# Reshaping a minibinder against a sensor histidine kinase

The target was a sensor histidine kinase from Anaerotignum lactatifermentans, or possibly one domain of it. The site consisted of an exposed β-strand edge and the helix beside it.

Target sequence: MESLLSFARLSPTEIGEAELKASVQMILQLQMPLFHHKQITVEFNCTEPVWVCCTQEGLKKIFINLFTNAMDAMEAVKDRQKKIRISVMLTENFAVVEVEDNGKGMKAEEKERIFNPFYTTKSTGTGLGLYLVYQQLEEVGGSIQVYSEEGQGTLFRVMLPLKKVWGNDNV

Starting minibinder, 77 residues: MKRVEVEVPYGEDDYLVVVLEIDEEEKKAKISAYYAGDDSPTGPLIINDVEFKESPEDFAKRFAKEVLENAGYKPLD

The predicted pose of the binder on its target:
Amino acid sequence: MESLLSFARLSPTEIGEAELKASVQMILQLQMPLFHHKQITVEFNCTEPVWVCCTQEGLKKIFINLFTNAMDAMEAVKDRQKKIRISVMLTENFAVVEVEDNGKGMKAEEKERIFNPFYTTKSTGTGLGLYLVYQQLEEVGGSIQVYSEEGQGTLFRVMLPLKKVWGNDNV
Amino acid sequence: MKRVEVEVPYGEDDYLVVVLEIDEEEKKAKISAYYAGDDSPTGPLIINDVEFKESPEDFAKRFAKEVLENAGYKPLD
Repeated sequence: MESLLSFARLSPTEIGEAELKASVQMILQLQMPLFHHKQITVEFNCTEPVWVCCTQEGLKKIFINLFTNAMDAMEAVKDRQKKIRISVMLTENFAVVEVEDNGKGMKAEEKERIFNPFYTTKSTGTGLGLYLVYQQLEEVGGSIQVYSEEGQGTLFRVMLPLKKVWGNDNV
Repeated sequence: MKRVEVEVPYGEDDYLVVVLEIDEEEKKAKISAYYAGDDSPTGPLIINDVEFKESPEDFAKRFAKEVLENAGYKPLD
């Protein structure tokens, strides 16, 4: 008799896939008018194409929300050039994407709550953007971490499972 | 090192600038793209390690067209 617990997580082939370098480049092109309007420099570093277990739409959900959060964190910054840096590196099983801003940063208590649904420090924010990123990553077997200090900016580290031969007959 | 620059208008005094800095030995490039006009802001989009098969000029124009189309502008001929 089949239990409902056997459906707790989708296999890699059911999750879908995308090429991360090209996907982030496309997302950055989509966001470029907004970066320009807010006078934000954006730098993307990814040496090689990399296939991950996340659809292109899933990547858009993740990165548009992270970029929006970074832009909001820099809104009141006046004493320096606003910058977002995106860097990709590989581990054995994950593509590691770091999204760093030089915005206002966060206090320790804020960091503990930013992934909670409905948490917001913004008068116009819904408090759902980072929660949706967390959910999307849980669905694909990835994860997100935050590193931040008040006045120093914020770094989000995203781990995306690599699409290798593990869910495939080939190679 | 080869450098290619294209300018694509999207308004009367406004244009998108795309600069490629090409490492011919590694066959990779750095793109720097920014909007320019009378009161051009700072803050370019920079993408490192870009590869392409077109001529550098054709690639830069295609990149600019894609950026402008995504922003809701129809590039001029």

Both the structures and the effect of each sequence change were inferred from computed predictions, not measured.

Initially, binder residues 44 to 48 paired backbone to backbone with target Val42 and Phe44, while binder Tyr35, Leu45 and Val67 gathered around Met32 on the target helix. At each step, a script made one or more replacements in the current lead, the best design so far.

## The pairing strand and the loop before it

P44W/I47L/N70I produced essentially unaltered predicted binding. Trp44 kept proline's backbone bond to target Val42 and added one to Thr41, Leu47 touched the same residues as isoleucine, and Ile70 reached target Gln29 as well as Leu30. The additions brought no clear advantage, so the starting design stayed.

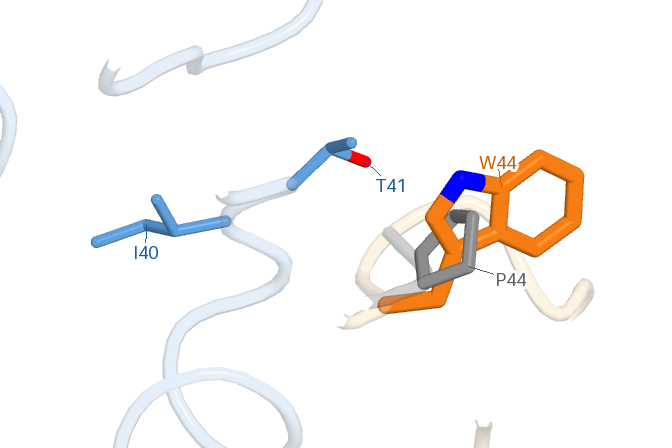
P44W beside target Ile40 and Thr41, with the old side chain gray, the new one orange and target residues blue. In every panel, a dashed line is a polar contact in that particular model; the discussion ignores those that don't recur across predictions.

The predicted affinity conferred by G43S exceeded that of the current lead. The loop glycine had only grazed target Ile40 and Thr41. Serine rested against target Gln39 and Ile40 and hydrogen-bonded to the Gln39 backbone, plausibly anchoring the approach to the pairing strand. Ser43 was carried forward.

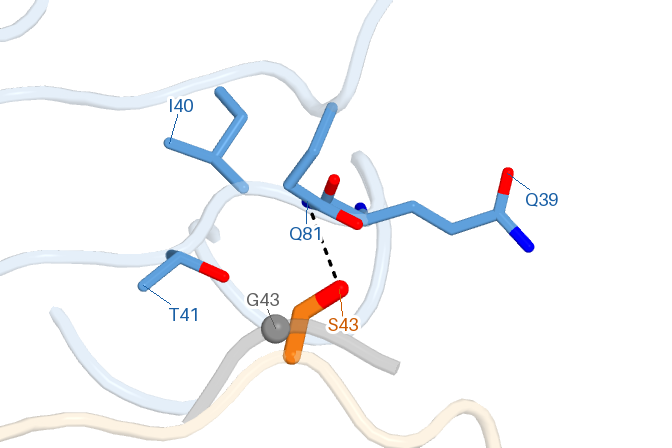
G43S with target Gln39, Ile40 and Thr41.

L45V/I47F/E51D sharply weakened modelled affinity and was discarded. Phe47 added contacts with target Leu28 and Met32, and Asp51 formed a salt bridge with target Lys21. Val45, however, lost target Leu28 and met Phe35 and His36. Other binder residues also gained contacts with that histidine, suggesting an unfavorable shift along the helix.

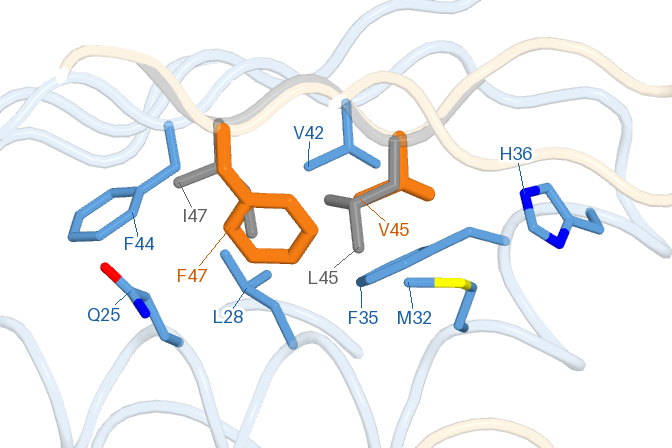
L45V and I47F among target Leu28, Met32, Phe35 and His36.

The computed verdict on P44H/I47T/N48R was greatly reduced binding, and the variant could not be placed reliably. In the current lead, Ile47 lay against target Gln25 and Phe44, and Asn48 hydrogen-bonded to target Glu43 and Asn45. Polar threonine or long, charged arginine may have fitted poorly, but the three rejected replacements could not be judged separately.

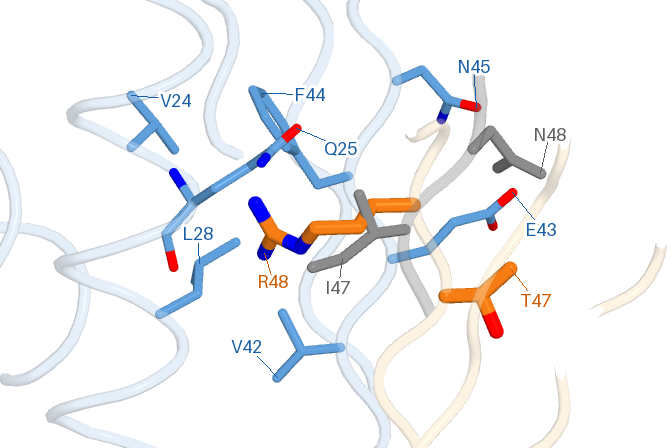
N48R and I47T overlaid on the earlier pose, near target Gln25, Glu43, Phe44 and Asn45.

## Across the target's helix and strand edge

Against the current lead, Y35A likely lost on binding, and by a wide margin. From the binder's third strand, tyrosine had covered target Met32, Pro33 and His36, whereas alanine scarcely reached His36. A methyl group apparently could not replace the ring's broad surface, even with a new hydrogen bond from binder Thr42 to that histidine. Tyr35 stayed.

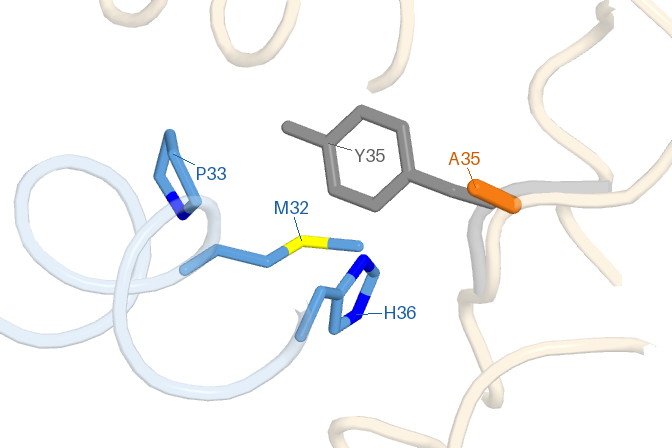
Y35A facing target Met32, Pro33 and His36.

Once I46Y/I47M/F63W was in the sequence, expected affinity was about unchanged. Tyr46 preserved the backbone pairing, Met47 added target Leu28, and Trp63, on the binder's helix, added target Met32. Binder Asn48 traded its bonds to target Glu43 and Asn45 for others to Gln25 and Cys46. Gains and losses may have cancelled, and the current lead stood.

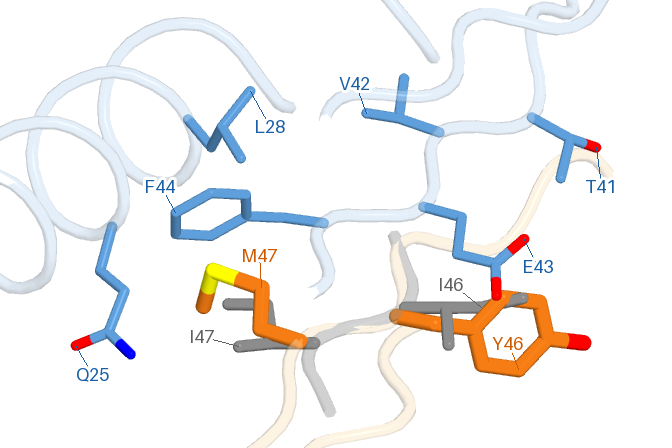
I46Y and I47M with target Gln25, Leu28, Glu43 and Phe44.

P41N/T42S/N48I produced much weaker predicted binding, with no dependable bound arrangement, and was dropped. In the binder's loop, Pro41 had touched target His36 and Gln39, while Thr42 had no consistent partner. Isoleucine could not make Asn48's side-chain hydrogen bonds, but the previous step had tolerated their rearrangement, so losing the rigid proline may also have mattered.

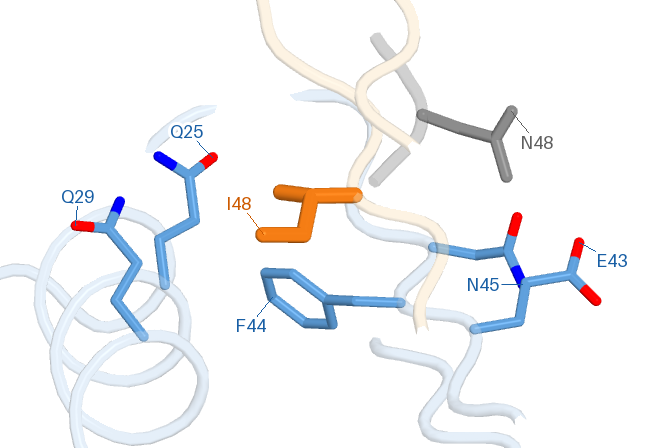
N48I superimposed on the earlier pose, beside target Glu43, Phe44 and Asn45.

The modelled affinity conferred by L45V alone trailed far behind that of the current lead. The shorter side chain again gave up target Leu28 for Phe35 and His36. Binder Ala33 and Tyr35 also lost target Met32, and binder Ile47 lost target Phe44. In this background, leucine seemed to keep its neighbors seated, and it was retained.

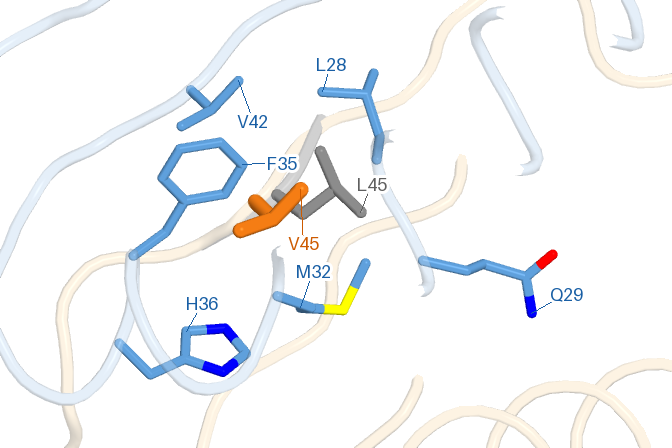
L45V amid target Leu28, Met32, Phe35, His36 and Val42.

F63H severely weakened computed affinity, leaving the binder's position uncertain. Phe63 had rested against target Gln29. Histidine's smaller, more polar ring may have disturbed that contact or the binder's own packing, though one contact hardly explained so large a drop. Phenylalanine remained.

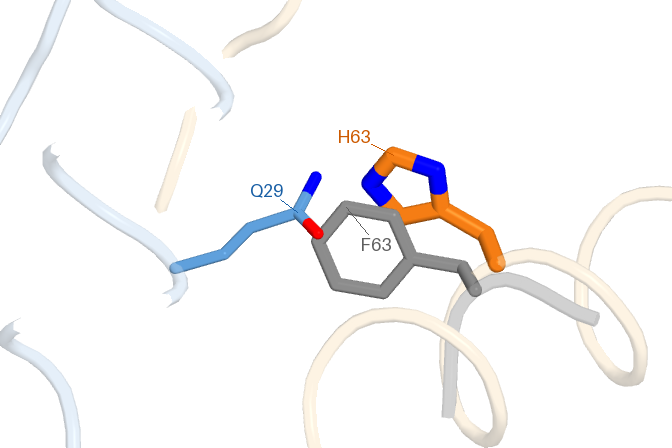
F63H laid over the earlier pose, next to target Gln29.

## The patch around target Leu28 and Met32

The verdict on T42P/I47F/V67A was improved predicted binding. Phe47 kept target Gln25 and Phe44 and extended to Leu28, while Ala67 kept target Gln29 but released Met32. Pro42 made no lasting target contact. Elsewhere, binder Asn70 bonded to target Gln29 and binder Tyr73 met target Pro33, although binder Lys28 and Ser43 each lost a hydrogen bond. The smaller alanine may have made room for the ring. This variant became the current lead.

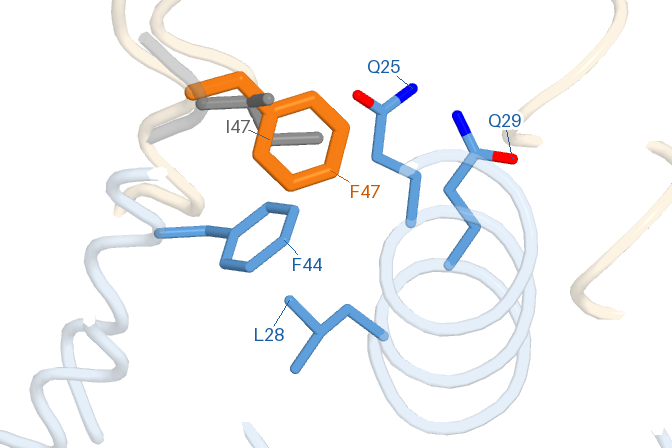
I47F against target Gln25, Leu28, Gln29 and Phe44.

Against the current lead, L20A/L45V/F52Y was predicted to win on binding by a large margin. Val45 gave up target Leu28 and Gln29 but held Met32 and Val42, this time without straying toward His36. Binder Phe47 exchanged target Phe44 for Met32, binder Ala33 regained that methionine, and binder Lys28 recovered its bond to the target's Thr47 backbone.

Binder positions 20 and 52 had no stable target contact before or after, so any effect was presumably indirect. Valine had already fared badly alongside Phe47, suggesting that it needed wider repacking, perhaps involving Ala20 or Ala67. All three replacements were kept.

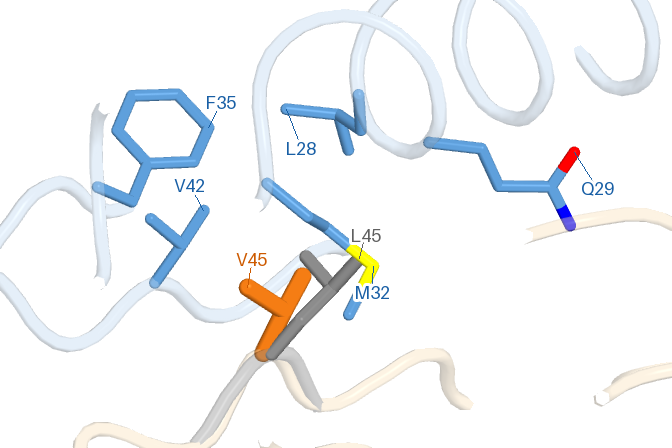
L45V with target Leu28, Gln29, Met32 and Val42.

## The strand's end and the interface rim

With D49Y in the sequence, expected affinity stayed about level. Tyrosine kept the backbone bond to target Lys21 and the contact with Thr47, and also touched Cys46. Side-chain identity seemed to matter little here, and Asp49 stayed.

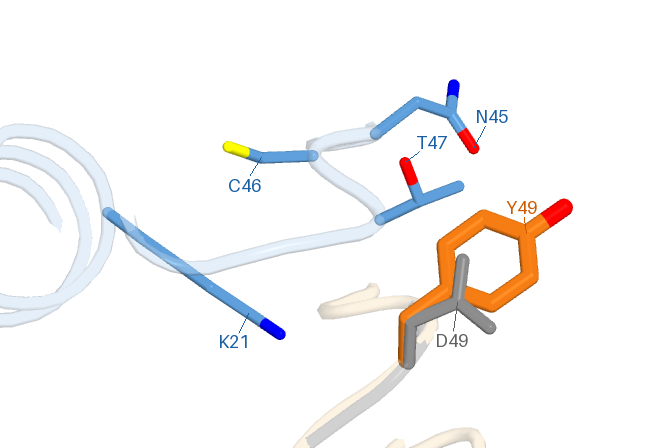
D49Y near target Lys21, Cys46 and Thr47.

E51K produced practically unaltered modelled binding. Glu51 had touched target Pro49 and sat near the similarly charged Glu48. Lysine turned that apparent repulsion into a salt bridge, but binder Lys28 lost its bond to target Thr47. Surface salt bridges often yield little because water competes for the charges. The replacement was not adopted.

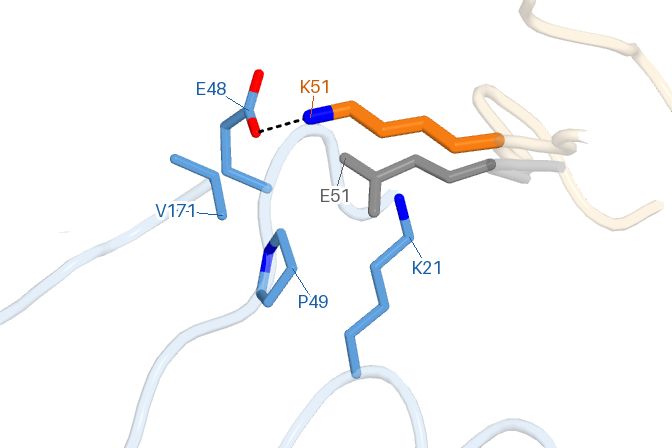
E51K beside target Glu48 and Pro49.

The predicted affinity of K28Y/V45W/N70K fell far below that of the current lead, and no trustworthy complex emerged. Tyrosine removed the charge that had paired with target Glu48, lysine replaced an asparagine bonded to target Gln29, and tryptophan may have crowded target Met32 and Val42. Any of these could have contributed, and none was kept.

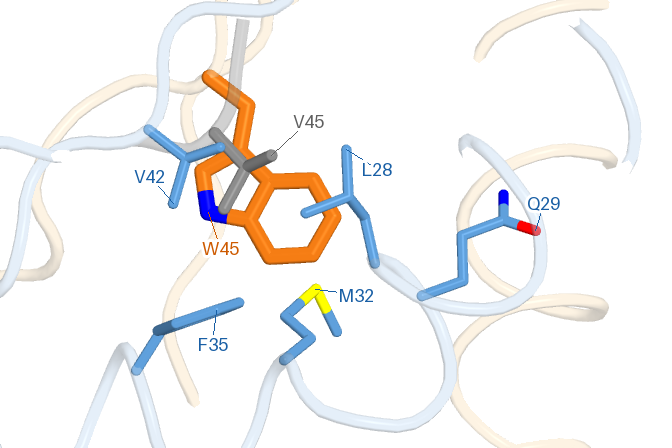
V45W among target Leu28, Met32, Phe35 and Val42.

P44A/I46R/N70V weakened computed affinity. The backbone pairing survived, but Ala44 no longer leaned on target Thr41, nor Arg46 on target Glu43, despite their opposite charges. Val70 exchanged a hydrogen bond to target Gln29 for packing against Met26, Gln29 and Leu30. Side-chain contacts thus seemed to matter beyond the pairing itself, and the variant was set aside.

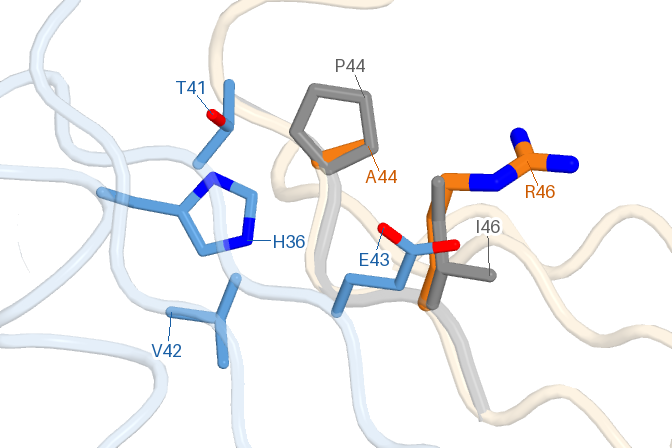
I46R and P44A opposite target Thr41, Val42 and Glu43.

## The whole interface

The best design carried L20A/T42P/G43S/L45V/I47F/F52Y/V67A and was predicted to bind far better than the start.

Final sequence: MKRVEVEVPYGEDDYLVVVAEIDEEEKKAKISAYYAGDDSPPSPVIFNDVEYKESPEDFAKRFAKEALENAGYKPLD

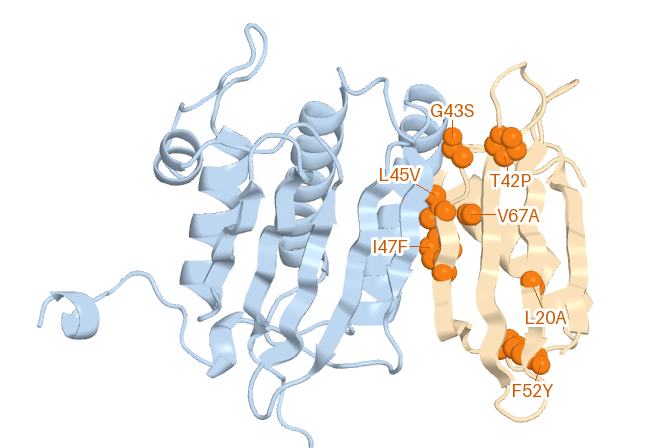
The final complex, with the target pale blue, the binder pale orange and side chains that differ from the start as orange spheres.

Along the target's strand, the predictions favored backbone pairing from binder positions 44, 46 and 48 to target Val42 and Phe44. The better designs supported it with serine at 43, side chains at 44 and 46 that packed against the strand, and asparagine at 48.

Against the target's helix, they favored aromatic Tyr35, a large hydrophobic ring at binder position 63, and a hydrophobic residue at 47, with phenylalanine doing best in designs that also had Ala67. Position 45 suited an aliphatic side chain matched to its neighbors: leucine originally, valine only in the remodelled background. At the rim, the best design retained its own Lys28 and Asn70 as polar partners, while changes at 49 and 51 gained nothing.

The predictions argued against removing the ring at 35, placing histidine at 63, or shortening 45 without accompanying changes. With less certainty, since these came in groups, they also disfavored tryptophan at 45, arginine at 46, threonine at 47 and replacing Asn48.